The target was a CsbD-like domain-containing protein from Alphaproteobacteria.

Target sequence: MSKEPGWDAKAIGEIAARQYGNFNKMFEQHGWPERGQDMMRKVQTRVKEQYGSIAAFVEKHKAGQ

Starting antibody Fv: VH: QVQLVQSGAEVKKPGASVKVSCKAFGYTFTDGLIHWVRQAPGQGLEWVGWILPSRGDTNYAQKFQGRVTMTRDTSISTAYMELSRLRSDDTAVYYCARLNYLIMALDIWGQGTMVTVSS VL: DIQMTQSPSSVSASVGDRVTIACRASESVSTSVNWYQQRPGKAPQLLIYAADDLHSGVPSRFSGSGSGTDFTLTINSLQPEDFATYYCQQYNDYPVTFGGGTKLEIK

Structure prediction before any mutation:
Amino acid sequence: MSKEPGWDAKAIGEIAARQYGNFNKMFEQHGWPERGQDMMRKVQTRVKEQYGSIAAFVEKHKAGQ
Amino acid sequence: QVQLVQSGAEVKKPGASVKVSCKAFGYTFTDGLIHWVRQAPGQGLEWVGWILPSRGDTNYAQKFQGRVTMTRDTSISTAYMELSRLRSDDTAVYYCARLNYLIMALDIWGQGTMVTVSS
Amino acid sequence: DIQMTQSPSSVSASVGDRVTIACRASESVSTSVNWYQQRPGKAPQLLIYAADDLHSGVPSRFSGSGSGTDFTLTINSLQPEDFATYYCQQYNDYPVTFGGGTKLEIK
């Protein structure tokens, strides 16, 4: 893996902030029920479940920029 | 040492514009939104908006829409906020602050730039 | 817009006291609340994120709690450097909004 440590959390955080505003809105829009503490850990779990990997999620959310 | 360093105080007349700079040190500039928050003398904090340094995308509070422009220059790790058609109630300290994507909080703040609007 | 109402607006306390500051959101913000400390003449500094998570380097005498609409910041055993103004901030919806602040003064 050639990516720097923490790239996945940073990429998820950027997408959450840019596209949704925060993790709670991201979860709401995906129909994921979790709220509260440790949202970064919860989002990583849900992204892996739904998209297969963090990299796949990031690719799908590039929005054509 | 991670820090944001802002340009110096400005004194402006009503109707003028001001452009405040915010230079990042000690971290990768594109690894966090830059928020702008202002504080009128003796008052609380008011959100102005943010800029995404990696792409240049912006999000402005409705109150400032049409009067604020946020830009950045990634080659010098610097964000800018320009506020036009100044009026006396724009007198405030203007802060830039980094959103830490890991915690969704403003973890590094600039020292503030006082903008005084008076006739 | 989501309004954040802080109480009290000011509090006078002594070194060693325990102080609790409240913040109430006009609608649910889940755990999307941060707390900041602002010393006189200085920029705000992050204390608590996600309602109850302590930011790196912040002394353990600070703690946060709450979810939904009601949040608290607690300072156990006040120190001289804790006399400052404290702001809550919601980030559940744009625009980002802050509470009006609670000024903590030495008695």
């Amino acid at each position: 893996m050639s990516k720097e440590p923490g790239w996945d959390a940073k990429a998820i955080g950027e997408i959450a902030a840019r596209q949704y505003g925060n993790f709670n809105k991201m979860f709401e829009q995906h129909g994921w029920p979790e709220r509260g503490q440790d949202m970064m850990r919860k989002v990583q779990t849900r992204v892996k479940e739904q998209y297969g990997s963090i990299a796949a999620f990031v690719e799908k959310h590039k929005a054509g920029q | 040492q991670v820090q944001l360093v802002q340009s110096g105080a400005e004194v402006k007349k009503p109707g003028a514009s001001v452009k405040v700079s915010c230079k990042a040190f000690g971290y990768t500039f594109t690894d966090g939104l830059i928020h702008w928050v202002r504080q009128a003398p003796g008052q609380g904090l008011e959100w102005v908006g943010w800029i995404l340094p990696s792409r240049g995308d912006t999000n402005y509070a409705q109150k400032f829409q049409g009067r604020v422009t946020m830009t950045r220059d990634t080659s010098i790790s610097t964000a800018y906020m320009e506020l036009s058609r100044l009026r006396s109630d724009d007198t405030a300290v203007y802060y830039c602050a980094r959103l830490n994507y890991l915690i969704m909080a403003l973890d590094i703040w600039g020292q503030g730039t006082m903008v005084t609007v008076s006739s | 817009d989501i309004q954040m109402t802080q109480s009290p607006s000011s509090v006078s306390a002594s070194v060693g006291d325990r102080v609790t500051i409240a913040c109430r959101a006009s609608e649910s913000v889940s755990t999307s609340v941060n707390w900041y400390q602002q010393r006189p003449g200085k920029a705000p500094q992050l204390l608590i994120y996600a309602a109850d998570d302590l930011h790196s380097g912040v002394p353990s005498r600070f703690s946060g709690s709450g979810s939904g609409t009601d949040f608290t910041l607690t300072i156990n055993s006040l120190q001289p450097e804790d006399f400052a103004t404290y702001y809550c901030q919601q980030y559940n919806d744009y625009p980002v909004t802050f509470g009006g602040g609670t000024k903590l003064e030495i008695k």

Every structure and outcome here came from computer prediction, and none was measured.

## Heavy-chain M104E with light-chain D52T

The first mutant paired heavy-chain M104E, in CDR-H3, with light-chain D52T, in CDR-L2, numbering each chain sequentially. The starting antibody had no reliable pose, so I couldn't say what either old residue touched.

I'd call this pair a big winner for predicted binding, and it became the incumbent, the design to beat. Heavy-chain E104 lay against target N22 and F23 and hydrogen-bonded to the F23 backbone, while light-chain T52 only grazed target Q37. A carboxylate accepts hydrogen bonds far better than methionine does, which may have helped, but I couldn't credit either replacement alone.

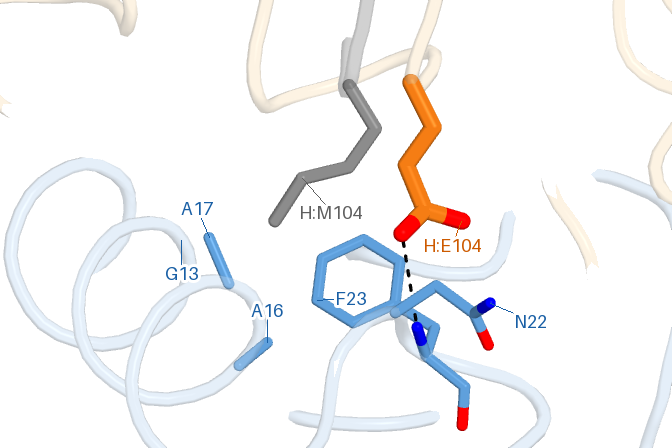
Heavy-chain M104E near target N22 and F23, with the old side chain gray, the new one orange and target residues blue. These views use one predicted model apiece and draw its polar contacts as dashes; the discussion ignores those that don't recur across predictions.

## Heavy-chain Y101R

Next came heavy-chain Y101R, in CDR-H3, where the tyrosine rested on helical target residues G13 and E14. There was reason to expect much weaker binding, and the complex no longer had a dependable pose. Glycine leaves a flat patch on a helix, which probably suited a ring better than a flexible, charged chain.

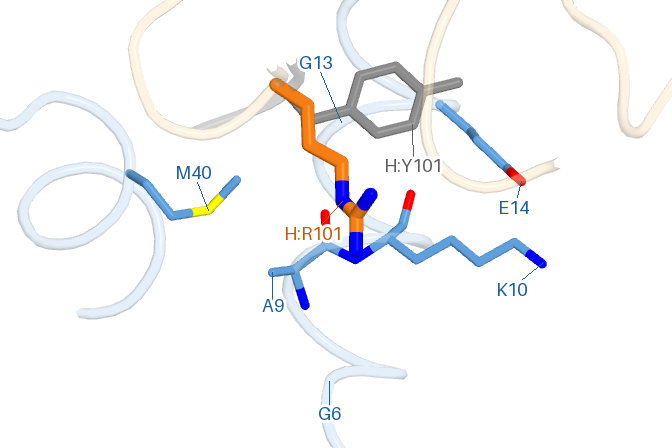
Heavy-chain Y101R near target K10, G13 and E14.

## Heavy-chain T30M

In CDR-H1, heavy-chain T30M replaced a threonine that hydrogen-bonded to target K10. Against the target, this mutant was predicted to perform on par with the incumbent, and it wasn't kept. Methionine found no lasting contact, but heavy-chain D31, Y101 and L102 gained packing against target K10, A17 and A9, respectively, perhaps offsetting the lost bond.

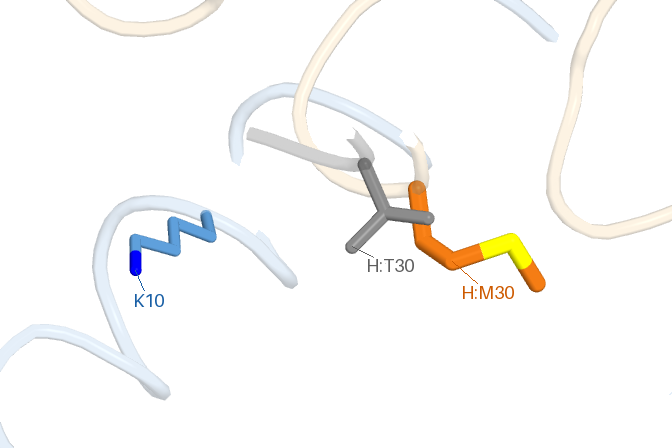
Heavy-chain T30M beside target K10.

## Heavy-chain Y101K

Heavy-chain Y101K took us back to the ring covering target G13 and E14. Lysine here greatly weakened predicted binding and left no trustworthy pose. Both lysine and arginine might have paired with target E14, so I inferred that the ring's packing mattered more than an opposite charge.

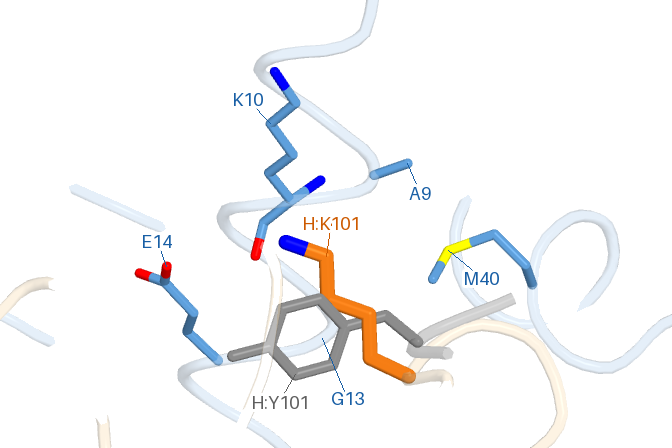
Heavy-chain Y101K near target K10, G13 and E14.

## Heavy-chain E104F

Heavy-chain E104F replaced the glutamate that touched target N22 and bonded to the F23 backbone. With this replacement, binding was expected to be poorer, so glutamate stayed.

Phenylalanine spread across target A16, A17, N22 and F23, but the backbone bond was gone, as was the bond from heavy-chain T30 to target K10. Broader hydrophobic contact apparently didn't repay those polar losses.

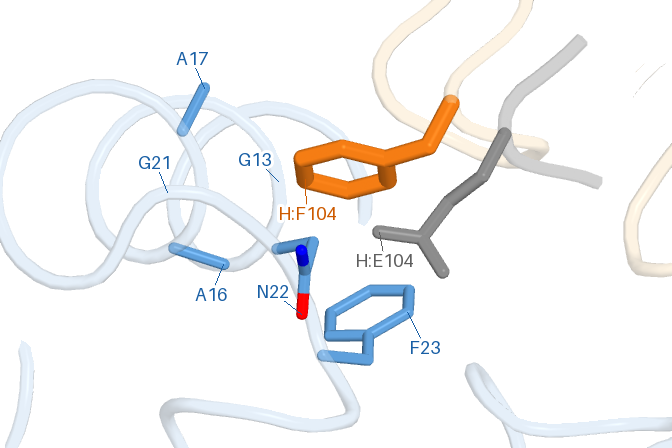
Heavy-chain E104F among target A16, A17, N22 and F23.

## Light-chain S32L

Over in CDR-L1, light-chain S32L removed a hydroxyl that hydrogen-bonded to target N24. If tested, the prediction said, it should come out level with the incumbent, which kept its place.

Leucine leaned on N24 instead. Light-chain S30 and N92 lost hydrogen bonds to the target, while heavy-chain W50 and L52 and light-chain A50 gained packing. I read that as a roughly even trade.

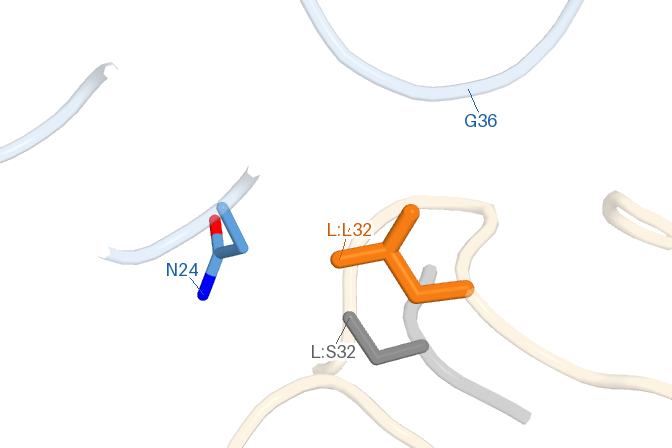
Light-chain S32L near target N24 and G36.

## Heavy-chain R55Y

In CDR-H2, heavy-chain R55Y replaced an arginine lying against target R18, itself positively charged. I'd call this replacement a winner for predicted binding by a wide margin, and it became the incumbent.

Tyrosine still lay against R18, which now also touched heavy-chain L52 and formed a salt bridge with heavy-chain D57. Heavy-chain W50 settled onto target A17. Relieving the repulsion while supplying a ring plausibly outweighed the losses, which included the bond from heavy-chain E104 to the target backbone.

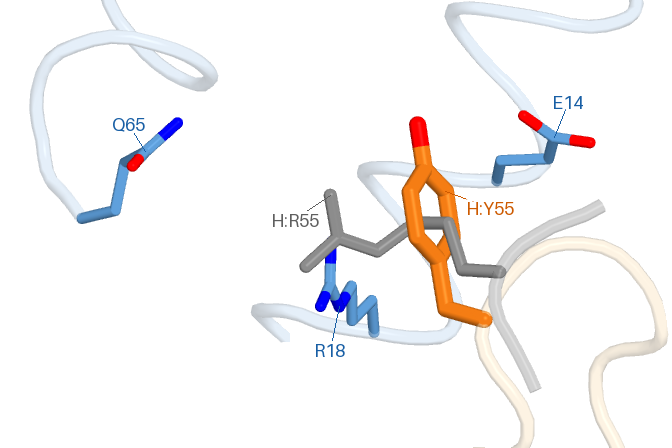
Heavy-chain R55Y near target E14 and R18.

## Heavy-chain E104M with light-chain D93N

This mutant combined heavy-chain E104M with light-chain D93N, in CDR-L3. The glutamate had rested on target F23, and the aspartate had formed a salt bridge with target K25.

Removing both negative charges sharply weakened modelled binding, and no convincing pose remained. Lost charge pairing may have contributed, but I couldn't divide the blame.

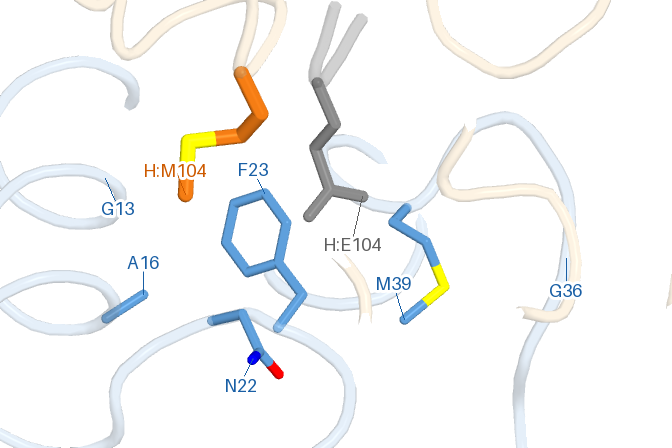
Heavy-chain E104M near target N22 and F23.

## Heavy-chain S54F with light-chain S32R

Here heavy-chain S54F, in CDR-H2, came with light-chain S32R. The serines had hydrogen-bonded to target E14 and N24, respectively. With both replacements made, predicted binding was far poorer, and the antibody couldn't be placed reliably.

Bulky side chains may have crowded these polar sites. Still, light-chain position 32 had tolerated leucine, and either replacement could have been responsible.

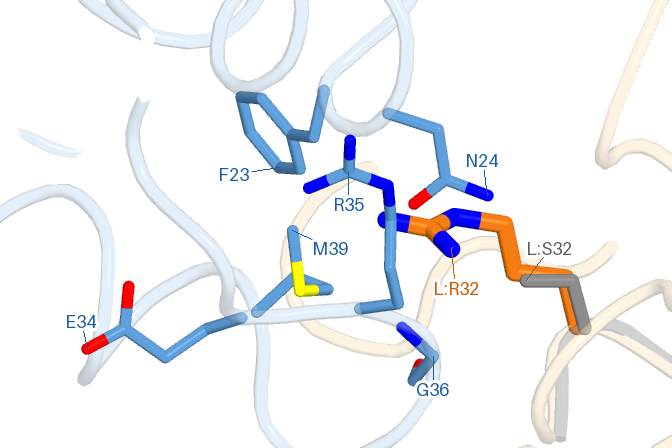
Light-chain S32R, laid onto the earlier design's pose, near target N24, R35 and G36.

## Heavy-chain W50I

Heavy-chain W50I changed the CDR-H2 tryptophan that sat on target A17. In a test, it would be expected to finish far behind the incumbent.

Isoleucine made no stable target contact, the pose shifted, and heavy-chain L33 also lost touch with A17. Alanine projects very little, so reaching it probably took a large side chain.

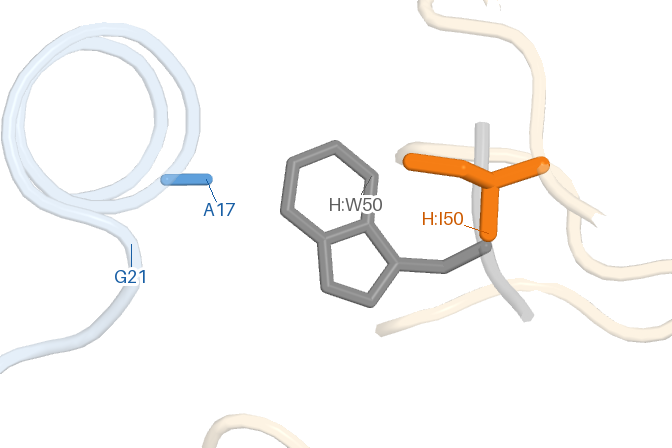
Heavy-chain W50I near target A17 and G21.

## Light-chain T31E

In CDR-L1, light-chain T31E replaced a threonine hydrogen-bonded to the backbone of target Q37. I'd call this one a winner for predicted binding, and it became the incumbent.

Glutamate gave up that bond and lay along target loop residues G36 and Q37. Neighboring target R35 may have favored a negative charge, but no salt bridge appeared, and the contacts didn't fully explain the gain.

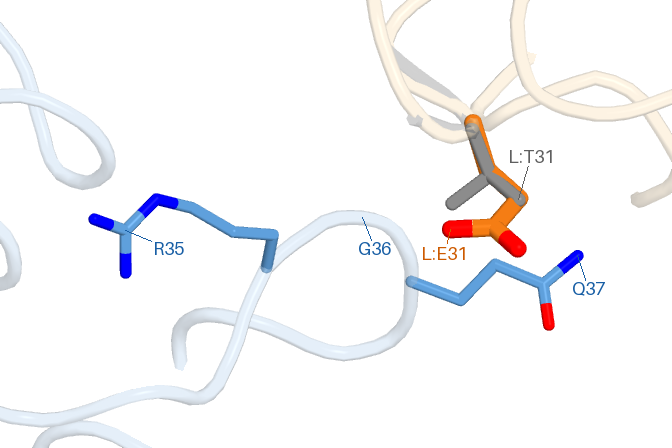
Light-chain T31E beside target R35, G36 and Q37.

## Light-chain T52L

Light-chain T52L replaced the CDR-L2 threonine, which by now hydrogen-bonded to target Q37. There was reason to expect neither stronger nor weaker binding, so threonine stayed.

Leucine and light-chain D53 both rested on Q37, while light-chain E31 lost contact with it. That glutamine seemed to accept either packing or a hydrogen bond.

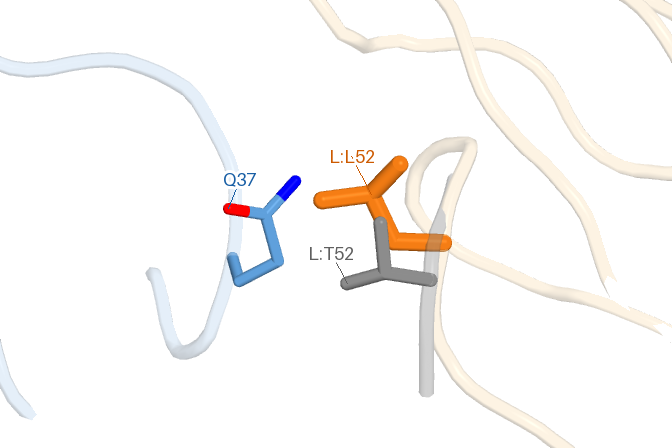
Light-chain T52L beside target Q37.

## Heavy-chain W50N

Heavy-chain W50N put a polar amide in place of the ring on target A17. Against the target, this mutant was predicted to perform far worse than the incumbent.

Asparagine held no consistent contact, and heavy-chain R98 lost its salt bridge to target E4. Smaller residues had now lost whether hydrophobic or polar, suggesting that tryptophan's reach mattered.

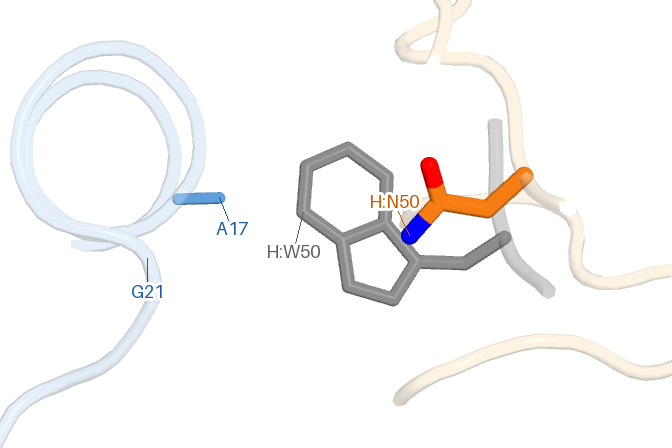
Heavy-chain W50N near target A17 and G21.

## Heavy-chain Y55M

Heavy-chain Y55M exchanged the tyrosine on target R18 for a flexible, uncharged chain. Methionine here greatly weakened computed binding.

It still touched R18, but heavy-chain R98 lost its salt bridge to target E4, and heavy-chain N100 its bond to the target K3 backbone. Avoiding positive charge apparently wasn't enough. I suspected that arginine also favored an aromatic face, as in a cation–π interaction.

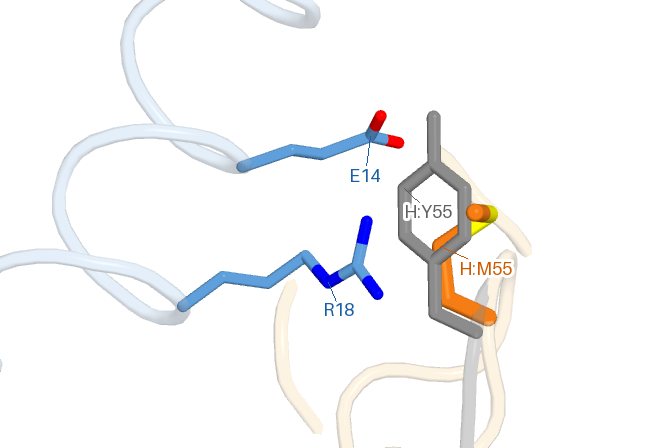
Heavy-chain Y55M near target E14 and R18.

## Heavy-chain D57L with Y101P

Heavy-chain D57L and Y101P replaced the aspartate salt-bridged to target R18 and the tyrosine over target G13 and E14. With both made, binding was expected to be far poorer, and no credible pose emerged.

Leucine couldn't supply the charge, and proline lacked the aromatic face and may have bent CDR-H3. Their separate effects remained unknown.

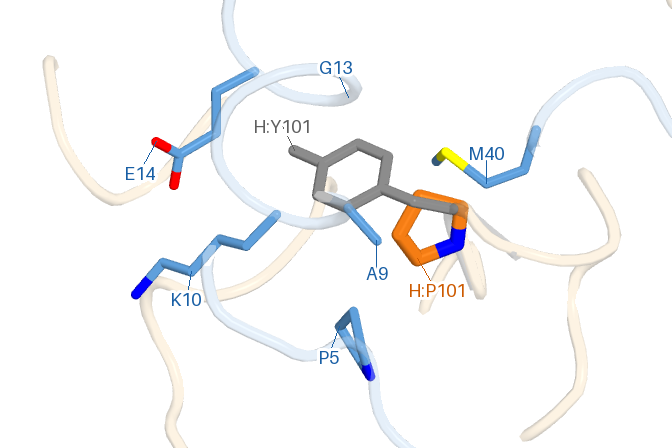
Heavy-chain Y101P, laid onto the earlier design's pose, near target K10, G13 and E14.

## What the predictions favored

The best design carried heavy-chain R55Y and M104E with light-chain T31E and D52T. Its interface was confidently modelled, and its predicted binding was far better than the starting antibody's.

Final sequence: VH: QVQLVQSGAEVKKPGASVKVSCKAFGYTFTDGLIHWVRQAPGQGLEWVGWILPSYGDTNYAQKFQGRVTMTRDTSISTAYMELSRLRSDDTAVYYCARLNYLIEALDIWGQGTMVTVSS VL: DIQMTQSPSSVSASVGDRVTIACRASESVSESVNWYQQRPGKAPQLLIYAATDLHSGVPSRFSGSGSGTDFTLTINSLQPEDFATYYCQQYNDYPVTFGGGTKLEIK

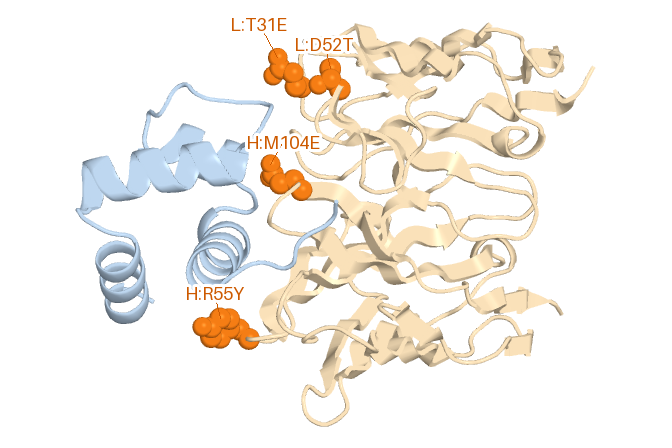
The final complex, with the target pale blue, the antibody pale orange and side chains that differed from the start as orange spheres.

So what did this target want? Along its helix, the predictions favored heavy-chain aromatics: Y101 over target G13 and E14, W50 reaching target A17, and Y55 against target R18.

Around those rings they favored acids, with heavy-chain E104 at target F23 and light-chain E31 along target G36 and Q37. Heavy-chain D57 and light-chain D93 paired with target R18 and K25, and heavy-chain S54 bonded to target E14, though these were only changed in double mutants. Heavy-chain position 30 and light-chain positions 32 and 52 were more forgiving, each accepting a hydrophobic replacement without clear gain.

The predictions argued against giving up any of those rings, putting positive charge at heavy-chain position 55 or 101, or trading the heavy-chain E104 carboxylate for hydrophobic bulk.